# Fitting a minibinder to a DUF86 domain-containing protein

How should a binder cover a largely nonpolar surface that has charged side chains scattered around it? Burying hydrocarbon is generally favorable, but burying a charge costs water contacts that something must replace. This is the problem posed by a mostly helical site on a DUF86 domain-containing protein from Bacillota.

The target sequence is: MELAWIIEHGLQLSIQVVLDIGTHILAEEGIIVDEYSNIFGELAELGVLPEKFARDISGMSGFRNILVHEYGKVDMEKVADIMNHHLNDFRQYARYIVKYLGWSF

The starting minibinder, of 69 residues, is: NNIPVNNPYEAAEYAKKVVKKGKIAKKEKKELLELIAYYIGEAKYMDSIEEEVAMIAELLKLMKEIIKL

Computed backbone of the complex, before any changes:
């Protein structure tokens, strides 16, 4: 079992789910985005995310392209970069989403 | 919070049961989403980075499913 594959899979799933949640919230507000990179800016316009945070995570859609080396190996430098700089982004995103949805109820 | 869980694994199992049931009361939905977000934050205290990442992914997926209910 490759530890790197477990981590890479979890990161990819997390990124996809973040984008899906954002798209869902925007759609409920009548906003359709034509590029994933626009999701976080639109969430900031609605007040779901602070503007600085939305800018800081704006590259998250690009993380789906975590490179797998030839022969199916995970690019550990990119995985380590995401772990060092972006795991907290998932935690913060979840907090902002719940705060927004709690306000809407 | 009235949901009877003490760790992220129990929170995930509770959320999975709600998703399988396919409905949730408005007040419980808010409490469950708050609990899921709390345990996403607590994932940083797990014993290993792979457990942390796996739990974040699972809880986010469950959050997505609960939001849609």
């Amino acid at each position: 079992m490759e530890l790197a594959w477990i981590i890479e899979h979890g990161l990819q799933l997390s990124i996809q789910v973040v984008l899906d949640i954002g798209t869902h919230i925007l759609a409920e507000e009548g906003i359709i985005v034509d590029e994933y990179s626009n999701i976080f800016g639109e969430l900031a316009e609605l007040g779901v995310l602070p503007e600085k945070f939305a800018r800081d995570i704006s590259g998250m859609s690009g993380f789906r392209n975590i490179l797998v080396h030839e022969y199916g190996k995970v690019d550990m430098e990119k995985v380590a970069d995401i772990m060092n700089h972006h795991l907290n982004d998932f935690r913060q995103y979840a907090r902002y989403i719940v705060k927004y949805l709690g306000w809407s109820f | 919070n009235n949901i009877p869980v003490n760790n992220p694994y129990e929170a995930a199992e509770y959320a999975k049961k709600v998703v399988k049931k396919g409905k949730i009361a408005k007040k419980e939905k808010k409490e469950l989403l708050e609990l899921i977000a709390y345990y996403i934050g607590e994932a940083k205290y797990m014993d290993s980075i792979e457990e942390e990442v796996a739990m974040i992914a699972e809880l986010l997926k469950l959050m997505k499913e609960i939001i849609k209910l």

All structures and binding changes here come from computation, and none is an experimental observation. Each candidate carries mutations in the binder and is compared with the reference, the best design so far, which is initially the starting sequence. The binder meets the target through its helices 2 and 3.

## 1. K26→R and L60→V

Could K26→R with L60→V give the binder a tighter hold? No, the predicted hold is far looser, and the reference stays. In helix 2, K26 rests on target F105, whereas arginine finds no steady partner. In helix 3, L60 reaches target S14, V17 and F90, while the shorter valine keeps only V17. Either loss could be responsible.

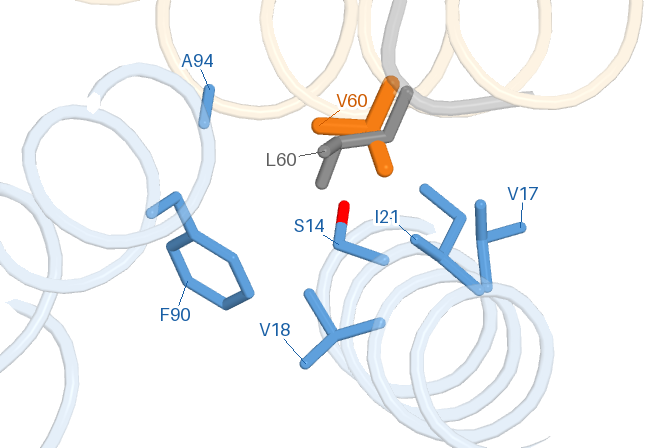
L60→V near target S14, V17 and F90, with the old side chain in gray, the new one in orange and target residues in blue. Each close-up shows one of several predicted models, with close polar atoms joined by dashes; the text follows the consensus of the predictions, so the two can differ.

## 2. E52→K

Is the interaction likely to be reinforced by E52→K? No, it is predicted to be undermined. The helix 3 glutamate forms a salt bridge with target R91. Lysine, positive like arginine, cannot replace that pairing and makes no lasting target contact, which probably explains the decline. The reference keeps E52.

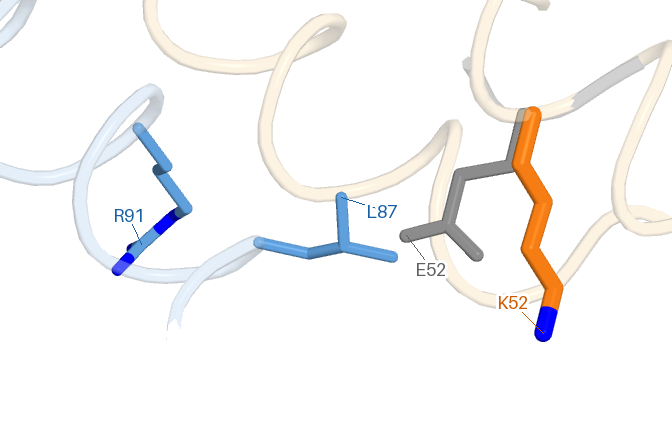
E52→K beside target L87 and R91.

## 3. L33→F and I67→T

The variant with L33→F and I67→T binds about as well as the reference: true or false? False; it is modelled to bind worse and is set aside. In helix 2, phenylalanine extends L33's contact with target V98 to L101 and F105. In helix 3, threonine gives up I67's packing against target I21 and L101 and meets H24 instead. That lost nonpolar packing may outweigh the ring's gains, though the mutations are not separated.

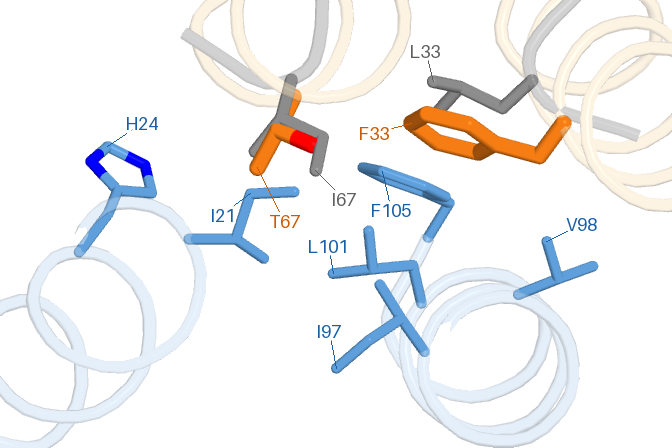
L33→F and I67→T among target I21, H24, V98, L101 and F105.

## 4. G41→L

Is G41→L a gain, a loss or a wash? A predicted loss, so glycine stays. G41, in helix 2, only grazes target R91 and R95. Leucine packs against R91, but binder A37 loses contact with target A94. The added bulk may push the helix off its seat.

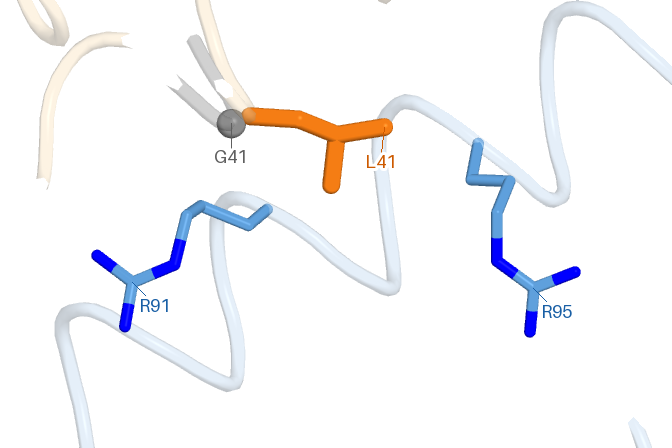
G41→L near target R91 and R95.

## 5. A37→D and E52→K

Might the variant with A37→D and E52→K bind more poorly? Yes, much poorer binding is expected, and it is dropped. In helix 2, A37 nestles against target A94 and V98. Aspartate trades these for a salt bridge with target R91, plus packing on R95 and a hydrogen bond to its backbone. K52 again lacks the original salt bridge. The decline exceeds that of E52→K alone, suggesting that the new polar contacts poorly replace alanine's fit.

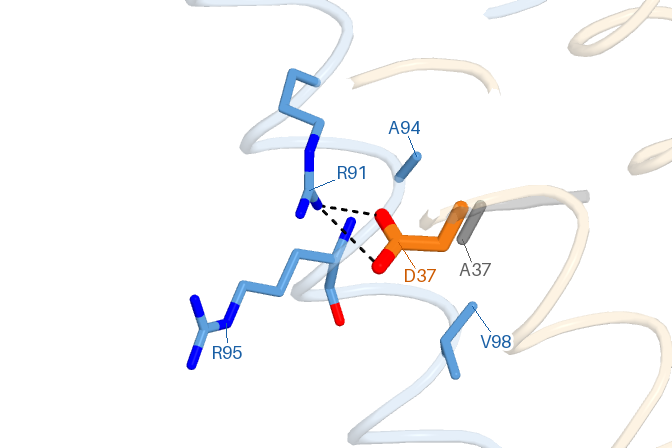
A37→D among target R91, A94, R95 and V98.

## 6. I67→H

Could I67→H tighten the binder's hold? No, the computed hold is far looser, and isoleucine is retained. I67 lies against target I21 and L101, but the histidine variant cannot be placed reliably, so its contacts are unknown. A polar ring plausibly suits these aliphatic neighbors badly, consistent with the decline in the candidate carrying polar T67.

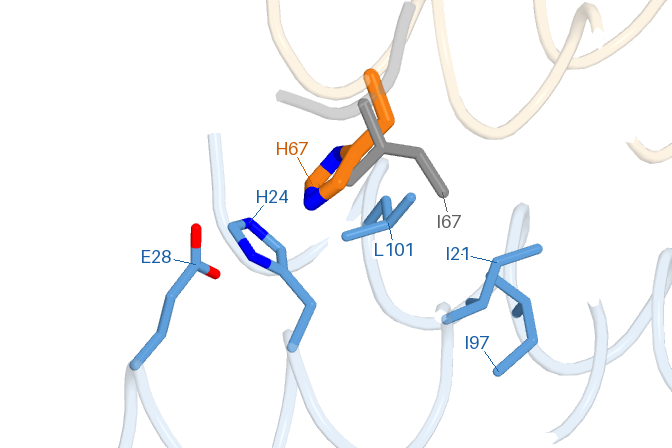
I67→H near target I21, H24 and L101.

## 7. A37→M and A57→E

Are A37→M and A57→E likely to reinforce the interaction? No, the prediction is that they weaken it, and neither is kept. Methionine preserves A37's contacts with target A94 and V98 and adds R95. In helix 3, A57 sits against target G10 and L13, while glutamate keeps only L13. Binder V53, M63 and I67 also shed contacts, so one or both larger side chains may be prying the surfaces apart.

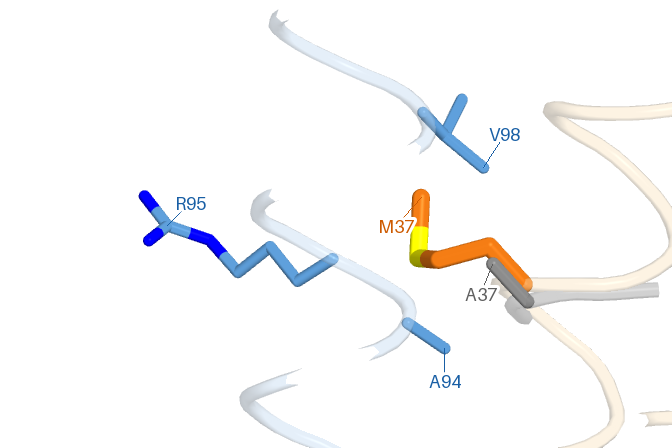
A37→M beside target A94, R95 and V98.

## 8. E52→N

True or false: the E52→N variant and the reference bind about equally? False; the variant is predicted to bind far worse, and the reference stands. Short, neutral asparagine only brushes target L87 and R91 and forms no salt bridge. Since a neutral residue also suffers here, losing the attraction to R91 seems a better explanation than repulsion alone. The contacts do not show why asparagine fares worse than lysine.

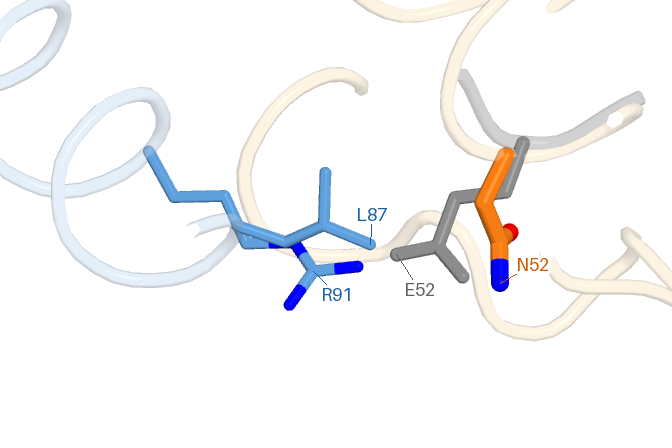
E52→N beside target L87 and R91.

## 9. K29→D

What does K29→D bring: gain, loss or wash? A large loss in predicted binding, so lysine remains. K29, in helix 2, packs against target F105, a loop residue that aspartate hardly reaches. Lysine's long hydrocarbon stem can cover an aromatic ring, and a short carboxylate side chain is probably a poor substitute.

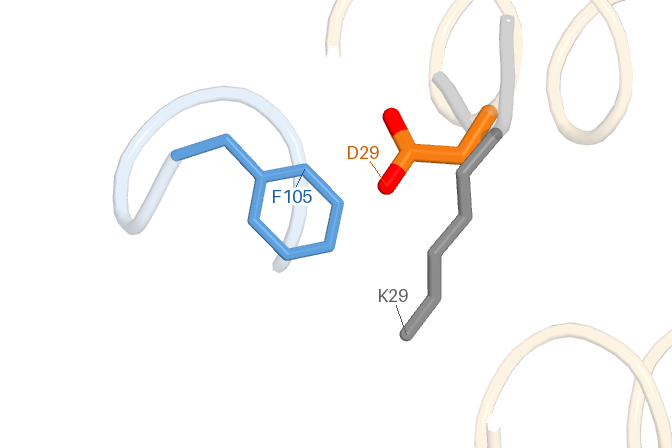
K29→D next to target F105.

## 10. K30→N and L60→V

Should we expect poorer binding from K30→N with L60→V? Yes, far poorer in the model, and the reference is unchanged. K30, in helix 2, normally leans on target F105, and L60 spans target S14, V17 and F90. The variant has no trustworthy bound arrangement to inspect. Both candidates containing V60 fall sharply, which casts suspicion on valine without isolating it.

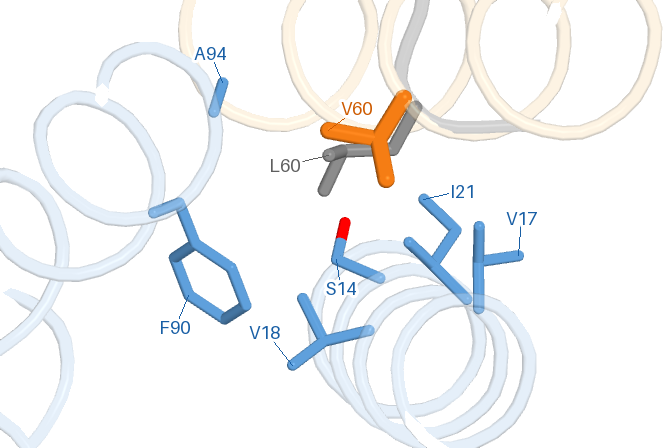
L60→V among target S14, V17 and F90.

## 11. K30→S and L33→W

Could K30→S with L33→W secure a tighter hold? No, a looser one is predicted, so both are discarded. Serine loses K30's contact with target F105. Tryptophan keeps L33's partner, target V98, and adds L101, G102 and F105, while several helix 3 contacts shift. As with F33, a broader aromatic contact does not bring a net benefit, although the accompanying mutation may mask one.

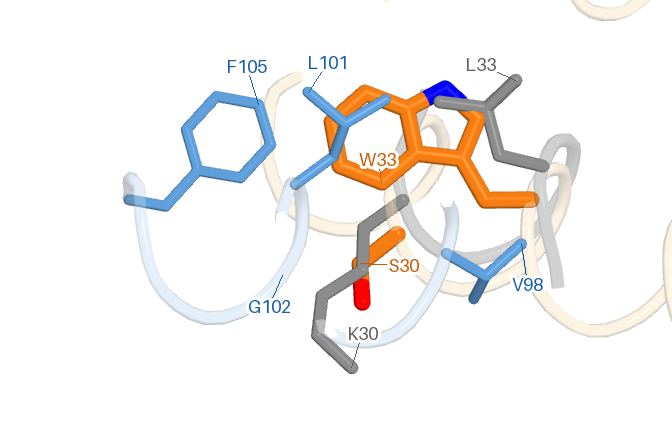
L33→W and K30→S near target V98, L101, G102 and F105.

## 12. I40→V and L60→Y

Is the interaction likely to be strengthened by I40→V with L60→Y? No, it is predicted to be severely undermined, and the reference holds. I40, in helix 2, packs against target R91 and A94, and L60 against S14, V17 and F90. The variant's placement is too uncertain to assign contacts. Tyrosine may crowd a space that valine underfills, but I40→V could also contribute.

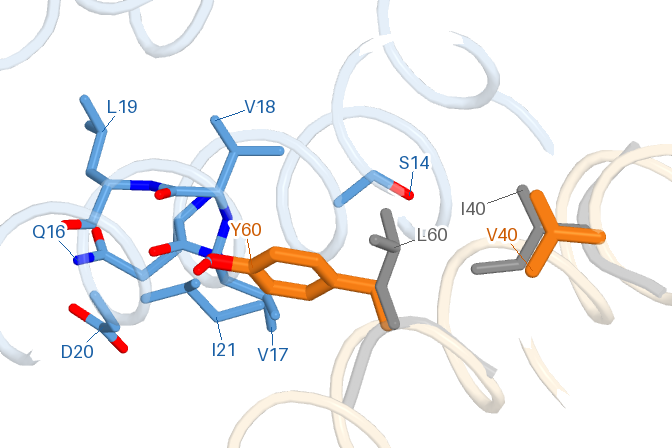
L60→Y and I40→V, with the variant laid onto the earlier design's pose and target S14, V17, D20 and I21 drawn.

## 13. E52→L and I56→L

Suppose someone claims that E52→L with I56→L leaves binding about the same: true or false? False; computed binding is far worse, and the pair is not adopted. L52 exchanges the salt bridge with target R91 for packing on L87. Position 56, also in helix 3, touches target F90 with either side chain. The missing bridge is the likelier cause, as in the other position 52 variants, though L56 is not tested alone.

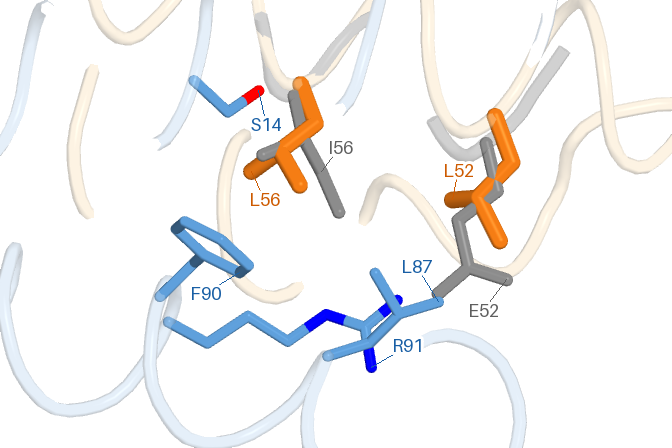
I56→L and E52→L near target L87, F90 and R91.

## 14. K44→Q

Does K44→Q amount to a gain, a loss or a wash? A predicted gain, and this candidate becomes the reference. Both lysine and glutamine at this helix 2 position only skim target R91, so the contacts do not explain the improvement. One possibility is that removing a positive charge eases repulsion from the arginine.

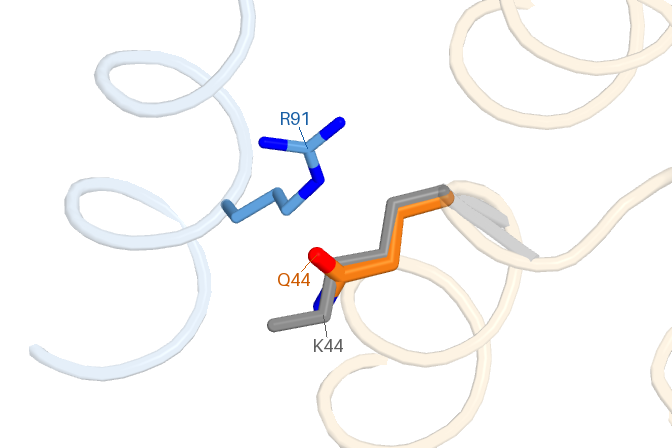
K44→Q beside target R91.

## 15. K20→A and K64→L

Might adding K20→A and K64→L lead to poorer binding? No; better binding is expected, and both join Q44 in the new reference. Binder position 20, in helix 1, has no steady target contact before or after. In helix 3, leucine keeps K64's packing against target V17, D20 and I21 but gives up the salt bridge with D20. The backbone of binder A57 also gains a hydrogen bond to target S14. Leucine may cover this partly nonpolar patch without the cost of burying a charge, but A20's share is unknown.

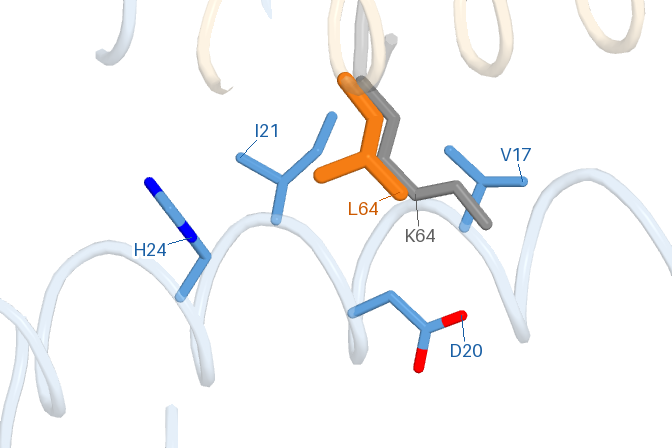
K64→L among target V17, D20, I21 and H24.

## 16. K29→F

Could K29→F give a tighter hold? No, the predicted hold stays similar, and the reference keeps lysine. Phenylalanine packs on target F105, as K29 does. Binder L33 gains target L101, while binder K30 loses F105. Together with K29→D, this suggests that position 29 needs enough hydrocarbon to reach the ring and can do without a positive charge.

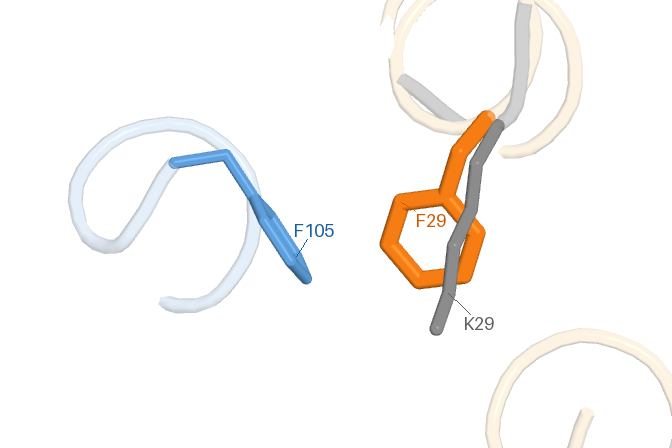
K29→F next to target F105.

## 17. I40→L and L64→F

Are I40→L and L64→F likely to reinforce the interaction? No, the model leaves it about as it is, and neither is carried forward. L40 only grazes target R91, where I40 packs. F64 keeps L64's contacts with target D20 and I21 but swaps V17 for H24. Binder A37 loses target A94 and V98. The mutations may each be neutral, or their effects may cancel.

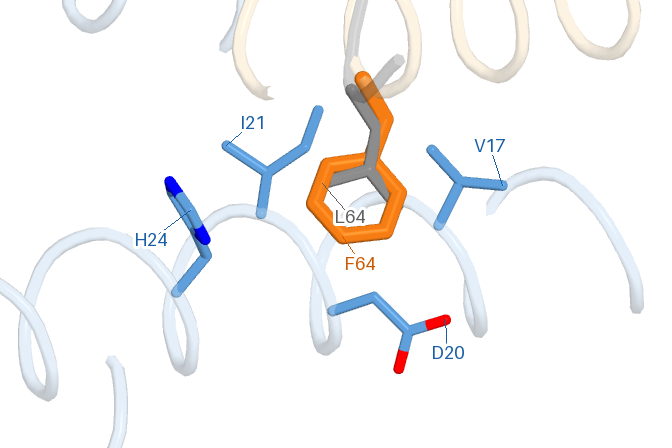
L64→F among target V17, D20, I21 and H24.

## 18. E50→W

The E50→W variant binds about as well as the reference: true or false? True, they are predicted to be about equal, so the reference stays. E50, in helix 3, touches target L3, and tryptophan reaches both L3 and I7. Accepting such different side chains suggests a permissive spot where extra nonpolar contact earns little.

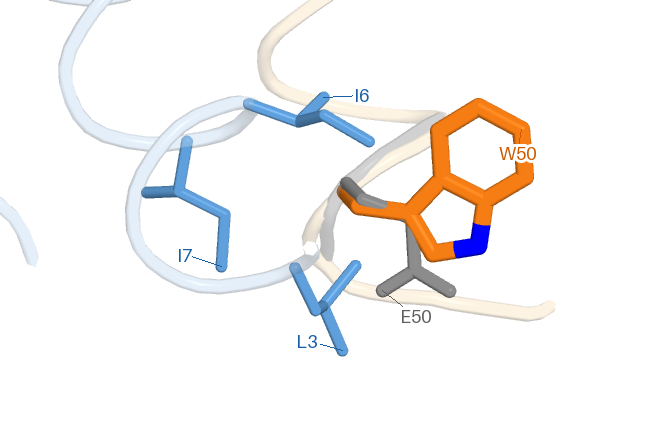
E50→W near target L3, I6 and I7.

## What the predictions favor

The best design is candidate 15, carrying K20→A, K44→Q and K64→L. It is predicted to bind far better than the start, with a confidently modelled interface.

Its sequence is: NNIPVNNPYEAAEYAKKVVAKGKIAKKEKKELLELIAYYIGEAQYMDSIEEEVAMIAELLKLMLEIIKL

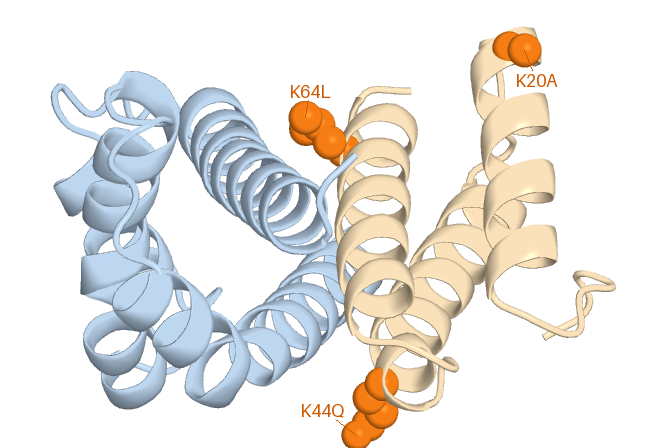
The whole final complex, with the target in pale blue, the binder in pale orange and side chains that differ from the start as orange spheres.

Along helix 3, the predictions favor a nonpolar stripe: V53 against target I7, G10, L11 and L87; I56 and L60 against F90; M63 against I21, A94 and V98; and I67 against I21 and L101. V53 and M63 are never varied, so their importance rests on contacts alone. Leucine appears well sized at 60, and a nonpolar residue seems to suit 64 even without a salt bridge to target D20.

Around target R91, the predictions favor glutamate at binder position 52 and neutral glutamine over lysine at 44. Target F105 appears to want a side chain with hydrocarbon reach at binder position 29, either lysine or phenylalanine, with K30 and L33 packing alongside.

The predictions argue against removing the E52 salt bridge, placing aspartate at 29, putting polar residues at 67 or enlarging G41. They also support keeping A37 and A57 small, although that evidence comes from paired mutations. Extra bulk is best added cautiously, since larger side chains at 33, 37, 41 and 50 gain contacts without any of those candidates improving predicted binding.